The target is a tail assembly chaperone from Burkholderiaceae.

Target sequence: MKIQTSTGEKEVTLHVFPALTGFDLDRRYRVDYVMERESRTKRLAYTLDVLAHAEVAGARLDNEQAINAALESWKNVEAVFHAVLAYNEVDLELAEEKARWFEFAGSELAASFVAEAAQLLAPLAQIIDQQKSE

Starting minibinder sequence: GPWSILANAEEQMEYAILAEKGTPPAEILIETAEEIVEEVVEEVAEETGNEVLTEIVEELLNDFLEDWKKEVRKRSKEHKKLKKNQ

The two are predicted to dock like this:
């Protein structure tokens, strides 16, 4: 793929994930990246692991300094990140659809499960807690 | 304890839905809820050693779970209809 930089157009080579890496990164897209949108640490770690499978001018983008120097802009980072995932057939639409379902309906159902189960057991809670062995 | 299992249930359900690929989200949510109920019942049994109390908790949670599973499936069907209209 090609990106625009301050020194002109650059070619980015995309690599196939090794088998176990691909198994891990496919699952982590849904769990670590999409789910943890507000956790800078988890999102950054995932982004770095994905970008390590991109190459510019014969060098893997396997650290923050290399990424910043080669890609320069956040738009290029986002484009290359998504391109590596797409090249490796990570289903971004499925992951986003599942996250939307949970945000729309699933979180409410999960919260009601917890609240109603706790309320159902509330008359027994004192008995349960009193009988704890320690 | 049983209260910490319930307190973590919402996050466990979200994790399970996002982790699995092929199974519909509503069925994953139901399966995870069934596992959580089993864990709560087991924890009550282990912490109290009270077989009668444990059986009461198990019956209450399983009766609730059956009704809640119906609601999950109903809302899953409603979500599919809204998606088709977009």
């Amino acid at each position: 793929m090609k990106i625009q930089t301050s020194t002109g157009e650059k070619e980015v080579t995309l690599h196939v994930f090794p088998a176990l890496t691909g198994f891990d990164l496919d699952r982590r897209y849904r769990v670590d990246y999409v789910m943890e949108r507000e956790s800078r640490t988890k999102r950054l770690a995932y982004t770095l692991d994905v970008l390590a499978h991109a190459e510019v001018a014969g060098a893997r983008l396997d650290n923050e300094q290399a990424i910043n120097a080669a890609l320069e802009s956040w738009k290029n980072v986002e484009a290359v990140f998504h391109a590596v995932l797409a090249y490796n057939e990570v289903d971004l639409e499925l992951a986003e659809e599942k996250a939307r379902w949970f945000e729309f309906a699933g979180s409410e159902l999960a919260a009601s499960f917890v609240a109603e189960a706790a309320q159902l057991l509330a008359p027994l809670a004192q008995i349960i807690d009193q009988q704890k062995s320690e | 304890g049983p209260w910490s299992i319930l307190a973590n249930a919402e996050e466990q359900m979200e994790y399970a839905i996002l982790a699995e690929k092929g199974t519909p989200p509503a069925e994953i949510l139901i399966e995870t809820a069934e596992e959580i109920v089993e864990e709560v019942v087991e924890e009550v049994a282990e912490e109290t050693g009270n077989e009668v109390l444990t059986e009461i908790v198990e019956e209450l949670l399983n009766d609730f779970l059956e009704d809640w599973k119906k609601e999950v499936r109903k809302r899953s069907k409603e979500h599919k209809k809204l998606k088709k209209n977009q």

Every structure and every effect on binding described here comes from computation, not from measurement.

The p.Glu47Asp design is predicted to bind about as well as the starting binder. In the binder's second helix, Glu47 forms a salt bridge with target Lys132, and the shorter aspartate keeps it, although a backbone hydrogen bond to target Ser133 is lost. Either acid seems to serve here. The starting binder remains the template, the best design so far, on which each new one is built.

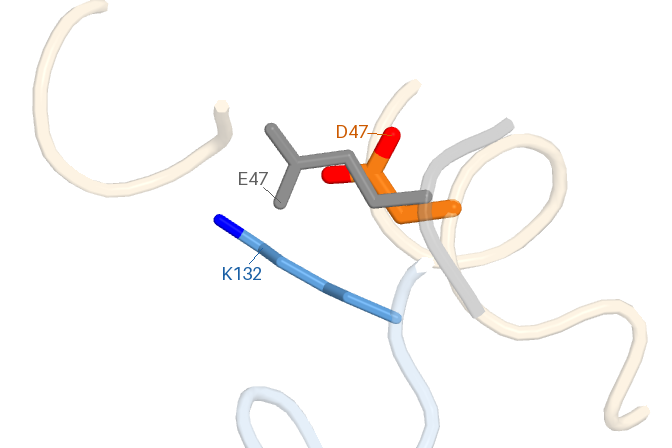
The p.Glu47Asp replacement beside target Lys132, with the old side chain in gray, the new one in orange and the target in blue. Here and below, any dashes link polar atoms that lie close in one sampled model; a bond that most other predictions lack is treated as absent in the text.

Predicted binding deteriorates after p.Ala33Phe/p.Val40Tyr. Both rings add contact from the second helix: Phe33 reaches target Ala110 as well as Phe113, and Tyr40 rests on target Leu121, which valine only grazed. However, binder Trp3 loses target Ile128 and Asp129, and binder Leu6 loses target Ala117. The added bulk may displace the first helix, though neither replacement can be blamed separately.

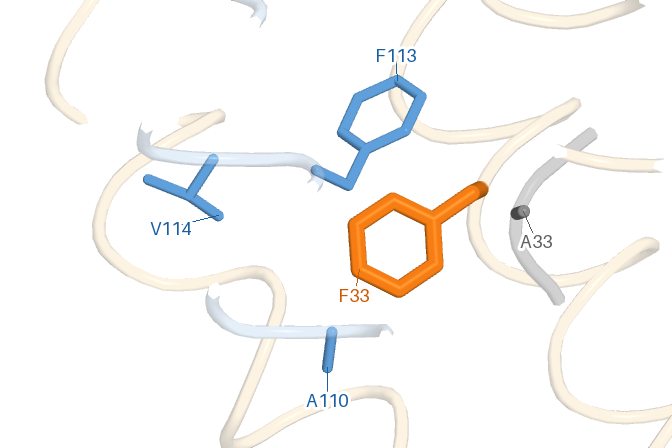
The p.Ala33Phe replacement with target Ala110, Phe113 and Val114.

Swapping in p.Ala33His is expected to leave a weaker binder. Histidine also extends to target Ala110, but binder Met13 and Ile36 lose their hold on target Phe113. This suggests that a small residue at position 33 leaves room for its neighbours to gather around the target's ring.

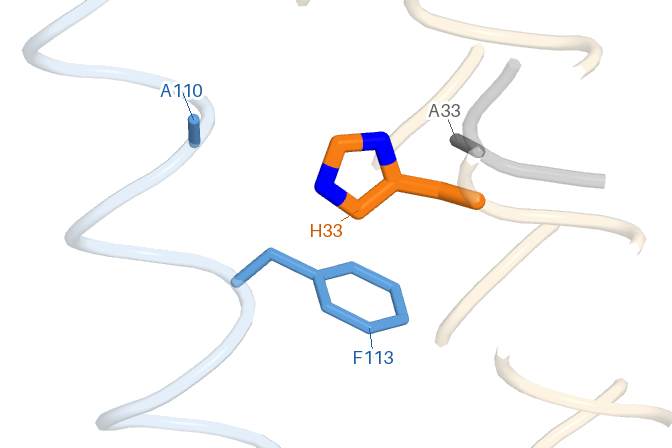
The p.Ala33His replacement next to target Ala110 and Phe113.

If p.Ile36Thr is made, binding is predicted to be far better, and this design becomes the template. Threonine lies against target Phe113 from the second helix, as isoleucine did, while binder Leu6 gains contact with target Val114 and Ala118. The smaller side chain may let the first helix settle closer, although these modest changes do not fully explain so large a gain.

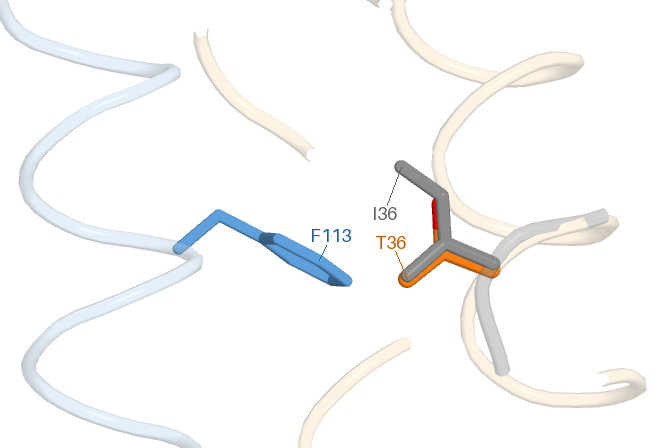
The p.Ile36Thr replacement beside target Phe113.

The p.Glu14Arg/p.Lys21Ala design is computed to be detrimental. In the first helix, Arg14 keeps glutamate's contacts with target Met35 and Phe102 and adds a hydrogen bond to the Met35 backbone. In the following loop, Ala21 gives up lysine's salt bridge to target Asp26 and most of its contact with target Arg30 and Leu94. That loss is a plausible cause, but this pair alone cannot establish it.

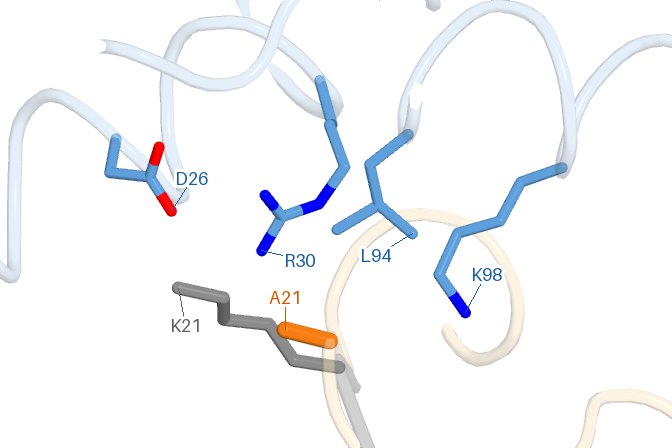
The p.Lys21Ala replacement with target Asp26, Arg30, Leu94 and Lys98.

Modelled binding remains comparable after p.Leu6Val/p.Ala7Leu, so the template stays. Early in the first helix, Val6 covers the same target residues as leucine: Val114, Ala117 and Ala118. Binder position 7 only skims Val114 with either side chain. Elsewhere, the third helix trades some hydrophobic contacts and binder Trp3 loses its hydrogen bond to target Asp129, with little apparent net cost.

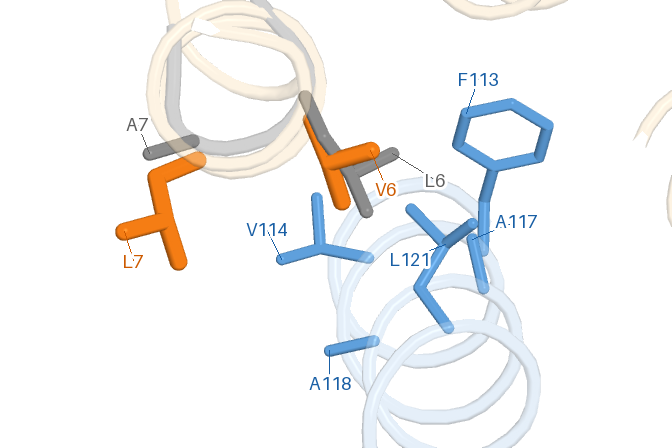
The p.Leu6Val/p.Ala7Leu replacements near target Val114, Ala117 and Ala118.

Introducing p.Glu14Lys/p.Lys21Pro is expected to make a far weaker binder. Lys14 still touches target Met35 and Phe102, but Pro21 loses the salt bridge to target Asp26, and binder Ala26 comes away from target Trp101. Proline restricts the backbone and may distort the loop, while the charge reversal at position 14 could also contribute.

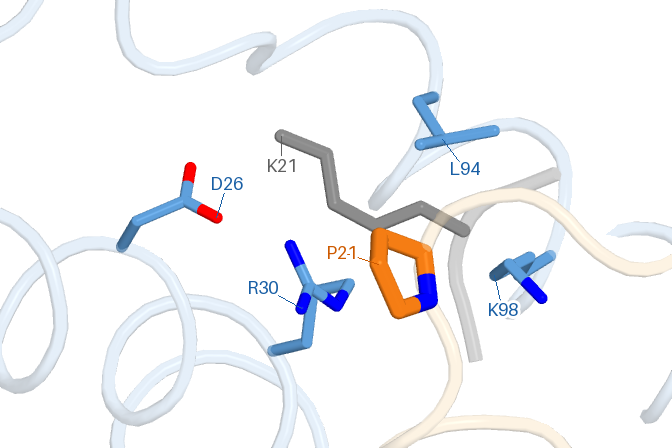
The p.Lys21Pro replacement with target Asp26, Arg30, Leu94 and Lys98.

If p.Lys21Ala is made alone, predicted binding is poorer. Removing lysine relieves a close approach of like charges with target Arg30, but it sacrifices the salt bridge to target Asp26 and the long side chain's packing against Arg30 and Leu94. With no other contacts changing, those interactions appear to outweigh the repulsion.

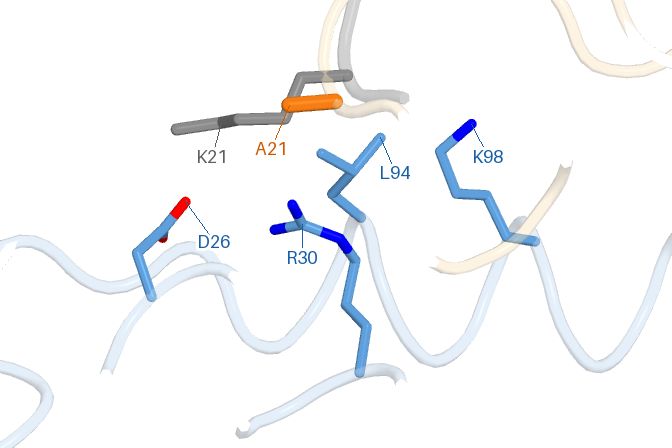
The lone p.Lys21Ala replacement among target Asp26, Arg30, Leu94 and Lys98.

The p.Glu20Gln/p.Lys21Ala design is computed to be strongly detrimental. Ala21 gives up the same contacts as before, while its loop neighbour Gln20 retains the backbone hydrogen bond to target Lys98. Since the drop exceeds that for alanine alone, neutralizing Glu20 seems to carry its own cost, perhaps because a negative charge suits the region around target Arg30 and Lys98.

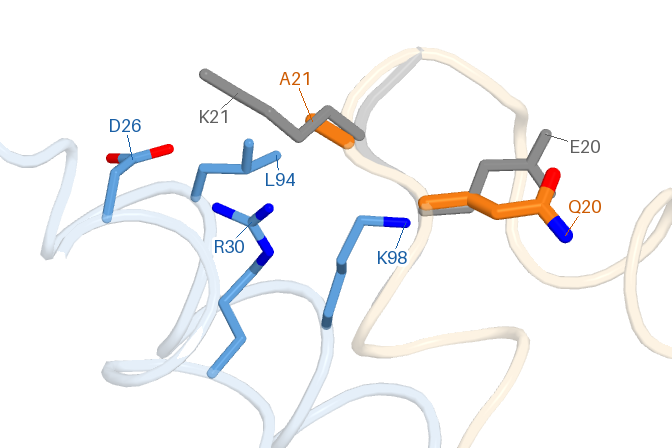
The p.Glu20Gln/p.Lys21Ala replacements with target Asp26, Arg30, Leu94 and Lys98.

Predicted binding deteriorates sharply after p.Tyr15His/p.Thr48Asn. In the first helix, Tyr15 hydrogen-bonds to target Arg27 and lies against target Val31 and Met35, whereas the shorter histidine finds no lasting partner. At the end of the second helix, Asn48 exchanges threonine's packing against target Ile128 and Gln131 for hydrogen bonds to the backbone of target Ile127 and Gln130. Both sites lose packing, and either could be responsible.

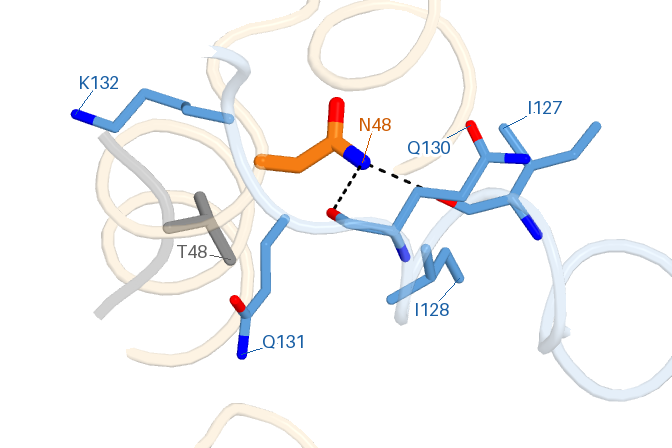
The p.Thr48Asn replacement near target Ile127, Ile128, Gln130 and Gln131.

Swapping in p.Leu18Asp is expected to weaken binding. Near the end of the first helix, leucine nestles against target Met35 and the long side chains of target Arg30 and Lys98. Aspartate gains a salt bridge to Arg30 and touches target Arg27, but abandons leucine's packing. Despite its charged surroundings, this site seems to prefer a hydrophobic occupant.

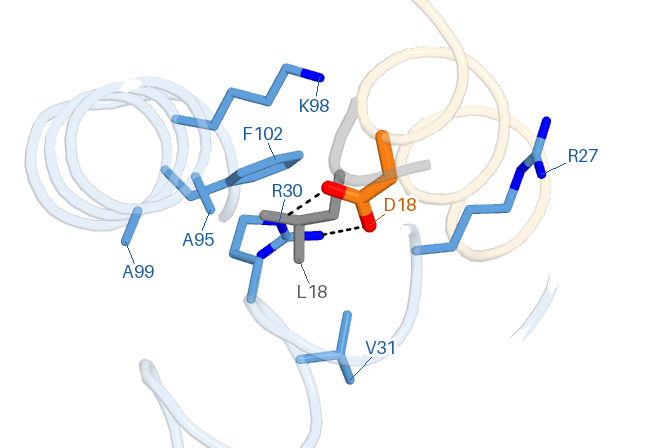
The p.Leu18Asp replacement with target Arg27, Arg30, Lys98 and Phe102.

With p.Glu14Lys/p.His79Arg, binding is predicted to be far poorer. Lys14 keeps target Phe102 but loses target Met35. In the third helix, Arg79 keeps target Trp101 but loses the contact histidine made with target Phe104. Binder Ile17 also loses its backbone hydrogen bond to target Lys98. Each design with a positive residue at position 14 has fared worse, though always alongside another replacement.

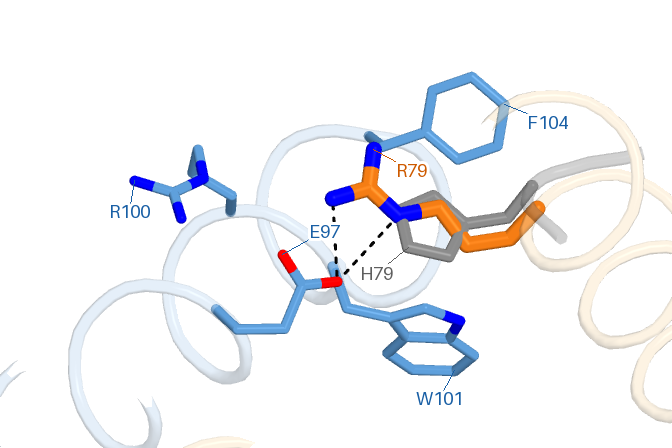
The p.His79Arg replacement with target Glu97, Arg100, Trp101 and Phe104.

The p.Ala33Tyr design is computed to be highly detrimental. Tyrosine stays on target Phe113 and adds a hydrogen bond to the backbone of target Leu109, yet binder Ala9 loses Phe113 and binder Leu6 loses target Val114. As with phenylalanine and histidine, a ring here seems to gain its own contacts at the expense of the first helix.

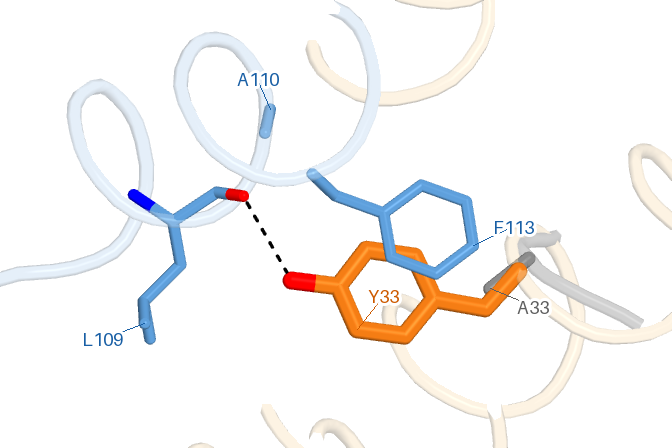
The p.Ala33Tyr replacement beside target Leu109, Ala110 and Phe113.

Modelled binding falls steeply after p.Glu20Lys. The loop keeps its backbone hydrogen bond to target Lys98, but binder Tyr15 loses its hydrogen bond to target Arg27 and its contact with target Met35. Reversing the charge near a basic part of the target may unsettle this end of the binder, even without direct side-chain contact.

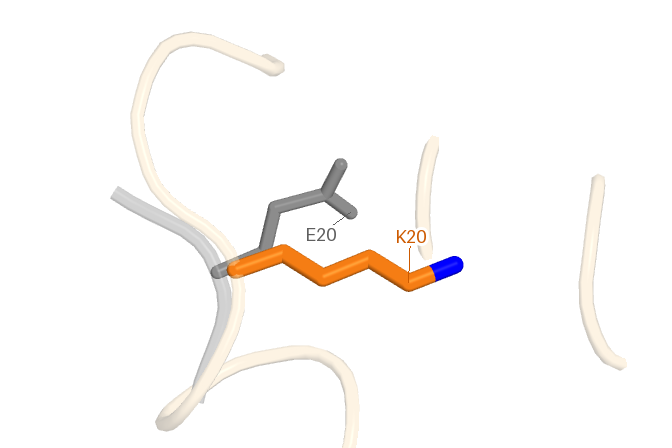
The p.Glu20Lys replacement, with no target residue close enough to be drawn.

Introducing p.Glu20Met is expected to leave a much weaker binder. Position 20 again keeps its backbone bond to target Lys98, while binder Ile17 loses its own and binder Leu6 leaves target Val114. Polar, positive and hydrophobic substitutes have all fared badly, which points to glutamate's charge as the useful feature, although no salt bridge confirms this.

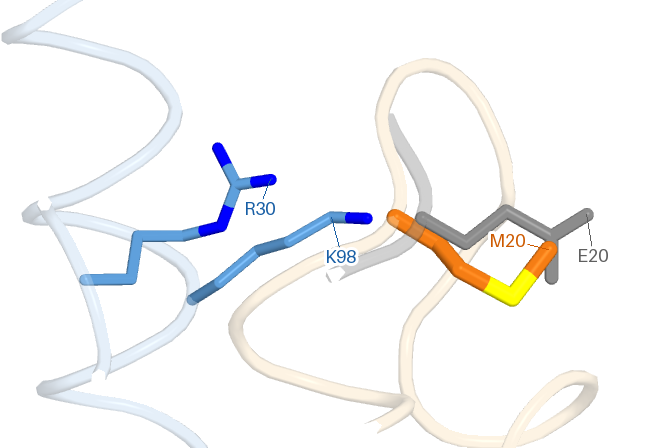
The p.Glu20Met replacement near target Arg30 and Lys98.

If p.Leu18Phe/p.Lys21Ala is made, binding is predicted to be better, and both replacements enter the template. Phe18 keeps leucine's contacts with target Arg30, Met35 and Lys98 and reaches further, to target Ala99 and Phe102. Binder Ala19 also meets target Arg27, while Ala21 again forfeits the salt bridge to target Asp26. Because p.Lys21Ala alone is unfavorable on the same template, the gain appears to come from phenylalanine, probably by filling the hydrophobic site more completely.

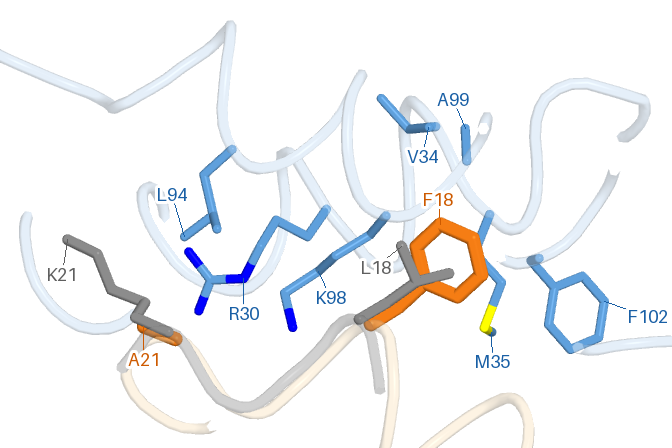
The p.Leu18Phe/p.Lys21Ala replacements with target Arg30, Met35, Leu94, Lys98, Ala99 and Phe102.

The p.Glu10Pro/p.Phe64Met design is computed to be inconsequential and is not carried forward. In the first helix, Pro10 keeps target Ala110 and exchanges target Ala111 for Val114. In the third, Met64 covers target Phe113, Glu116, Ala117 and Leu120 just as phenylalanine did, suggesting that a flexible hydrophobic chain can stand in for the ring. Proline usually strains a helix, but the pair shows no net penalty.

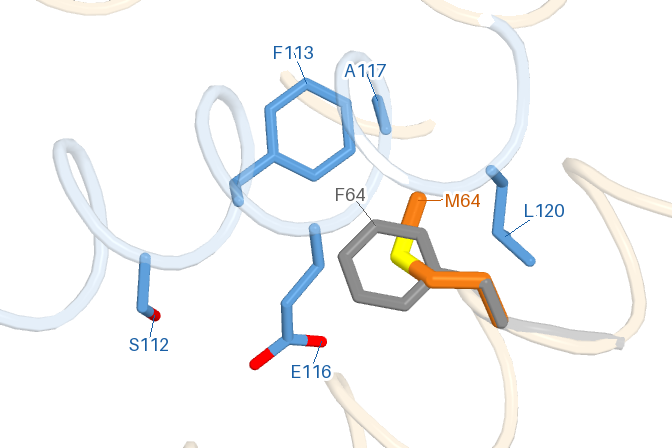
The p.Phe64Met replacement against target Phe113, Glu116, Ala117 and Leu120.

Predicted binding remains comparable after p.Leu6Val/p.Leu60Tyr, leaving the template unchanged. Val6 keeps target Ala117 and Ala118 and adds Val114. In the third helix, Tyr60 only brushes target Leu120, where leucine sat firmly, and binder Val57 and Leu61 lose target Leu121. The gains and losses may be small, or they may cancel.

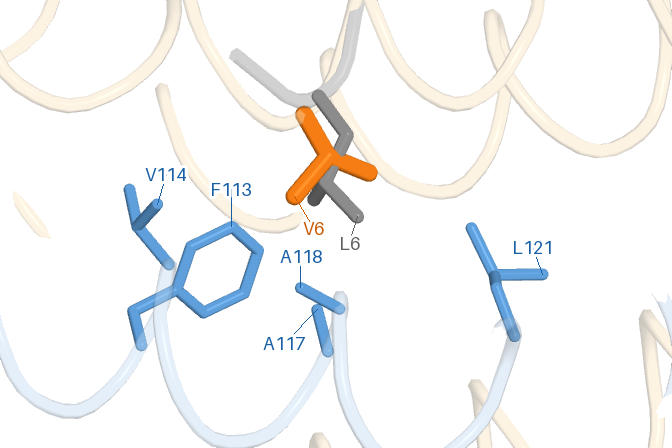
The p.Leu6Val replacement near target Val114, Ala117 and Ala118.

The best design overall carries p.Leu18Phe/p.Lys21Ala/p.Ile36Thr. It is predicted to bind far better than the starting binder, and its interface is modelled with confidence.

Final sequence: GPWSILANAEEQMEYAIFAEAGTPPAEILIETAEETVEEVVEEVAEETGNEVLTEIVEELLNDFLEDWKKEVRKRSKEHKKLKKNQ

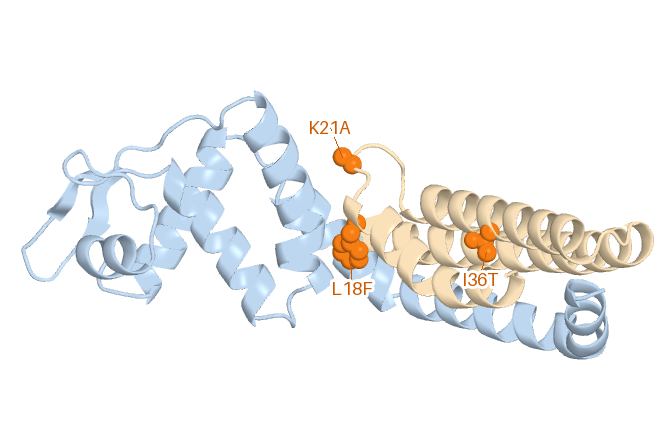
The whole final complex, with the target in pale blue, the binder in pale orange and the side chains of p.Leu18Phe/p.Lys21Ala/p.Ile36Thr as orange spheres.

The predictions favor a binder that wraps the target's hydrophobic helix, from Leu109 to Ile128, without crowding it. Binder Trp3, Leu6, Met13, Val37, Leu53, Phe64 and Trp68 supply much of that nonpolar surface. Beside target Phe113, small side chains are preferred: alanine at binder position 33, and threonine over isoleucine at 36. Extra bulk suits position 18, where phenylalanine spans target Met35, Lys98 and Phe102.

The predictions also favor keeping glutamate at binder position 20 and, on the weaker evidence of paired replacements, Glu14, Tyr15, Thr48 and His79. Lysine is preferred to alanine at 21 when leucine occupies 18, but it is untested alongside Phe18. Position 47 accepts either acid, and valine at 6 and methionine at 64 are tolerated in the pairs tried. The changes to avoid are rings at 33, aspartate at 18, loss of the negative charge at 20 and, more tentatively, proline at 21 or a positive charge at 14. Against this target, a new hydrogen bond or salt bridge is not predicted to make up for lost hydrophobic packing.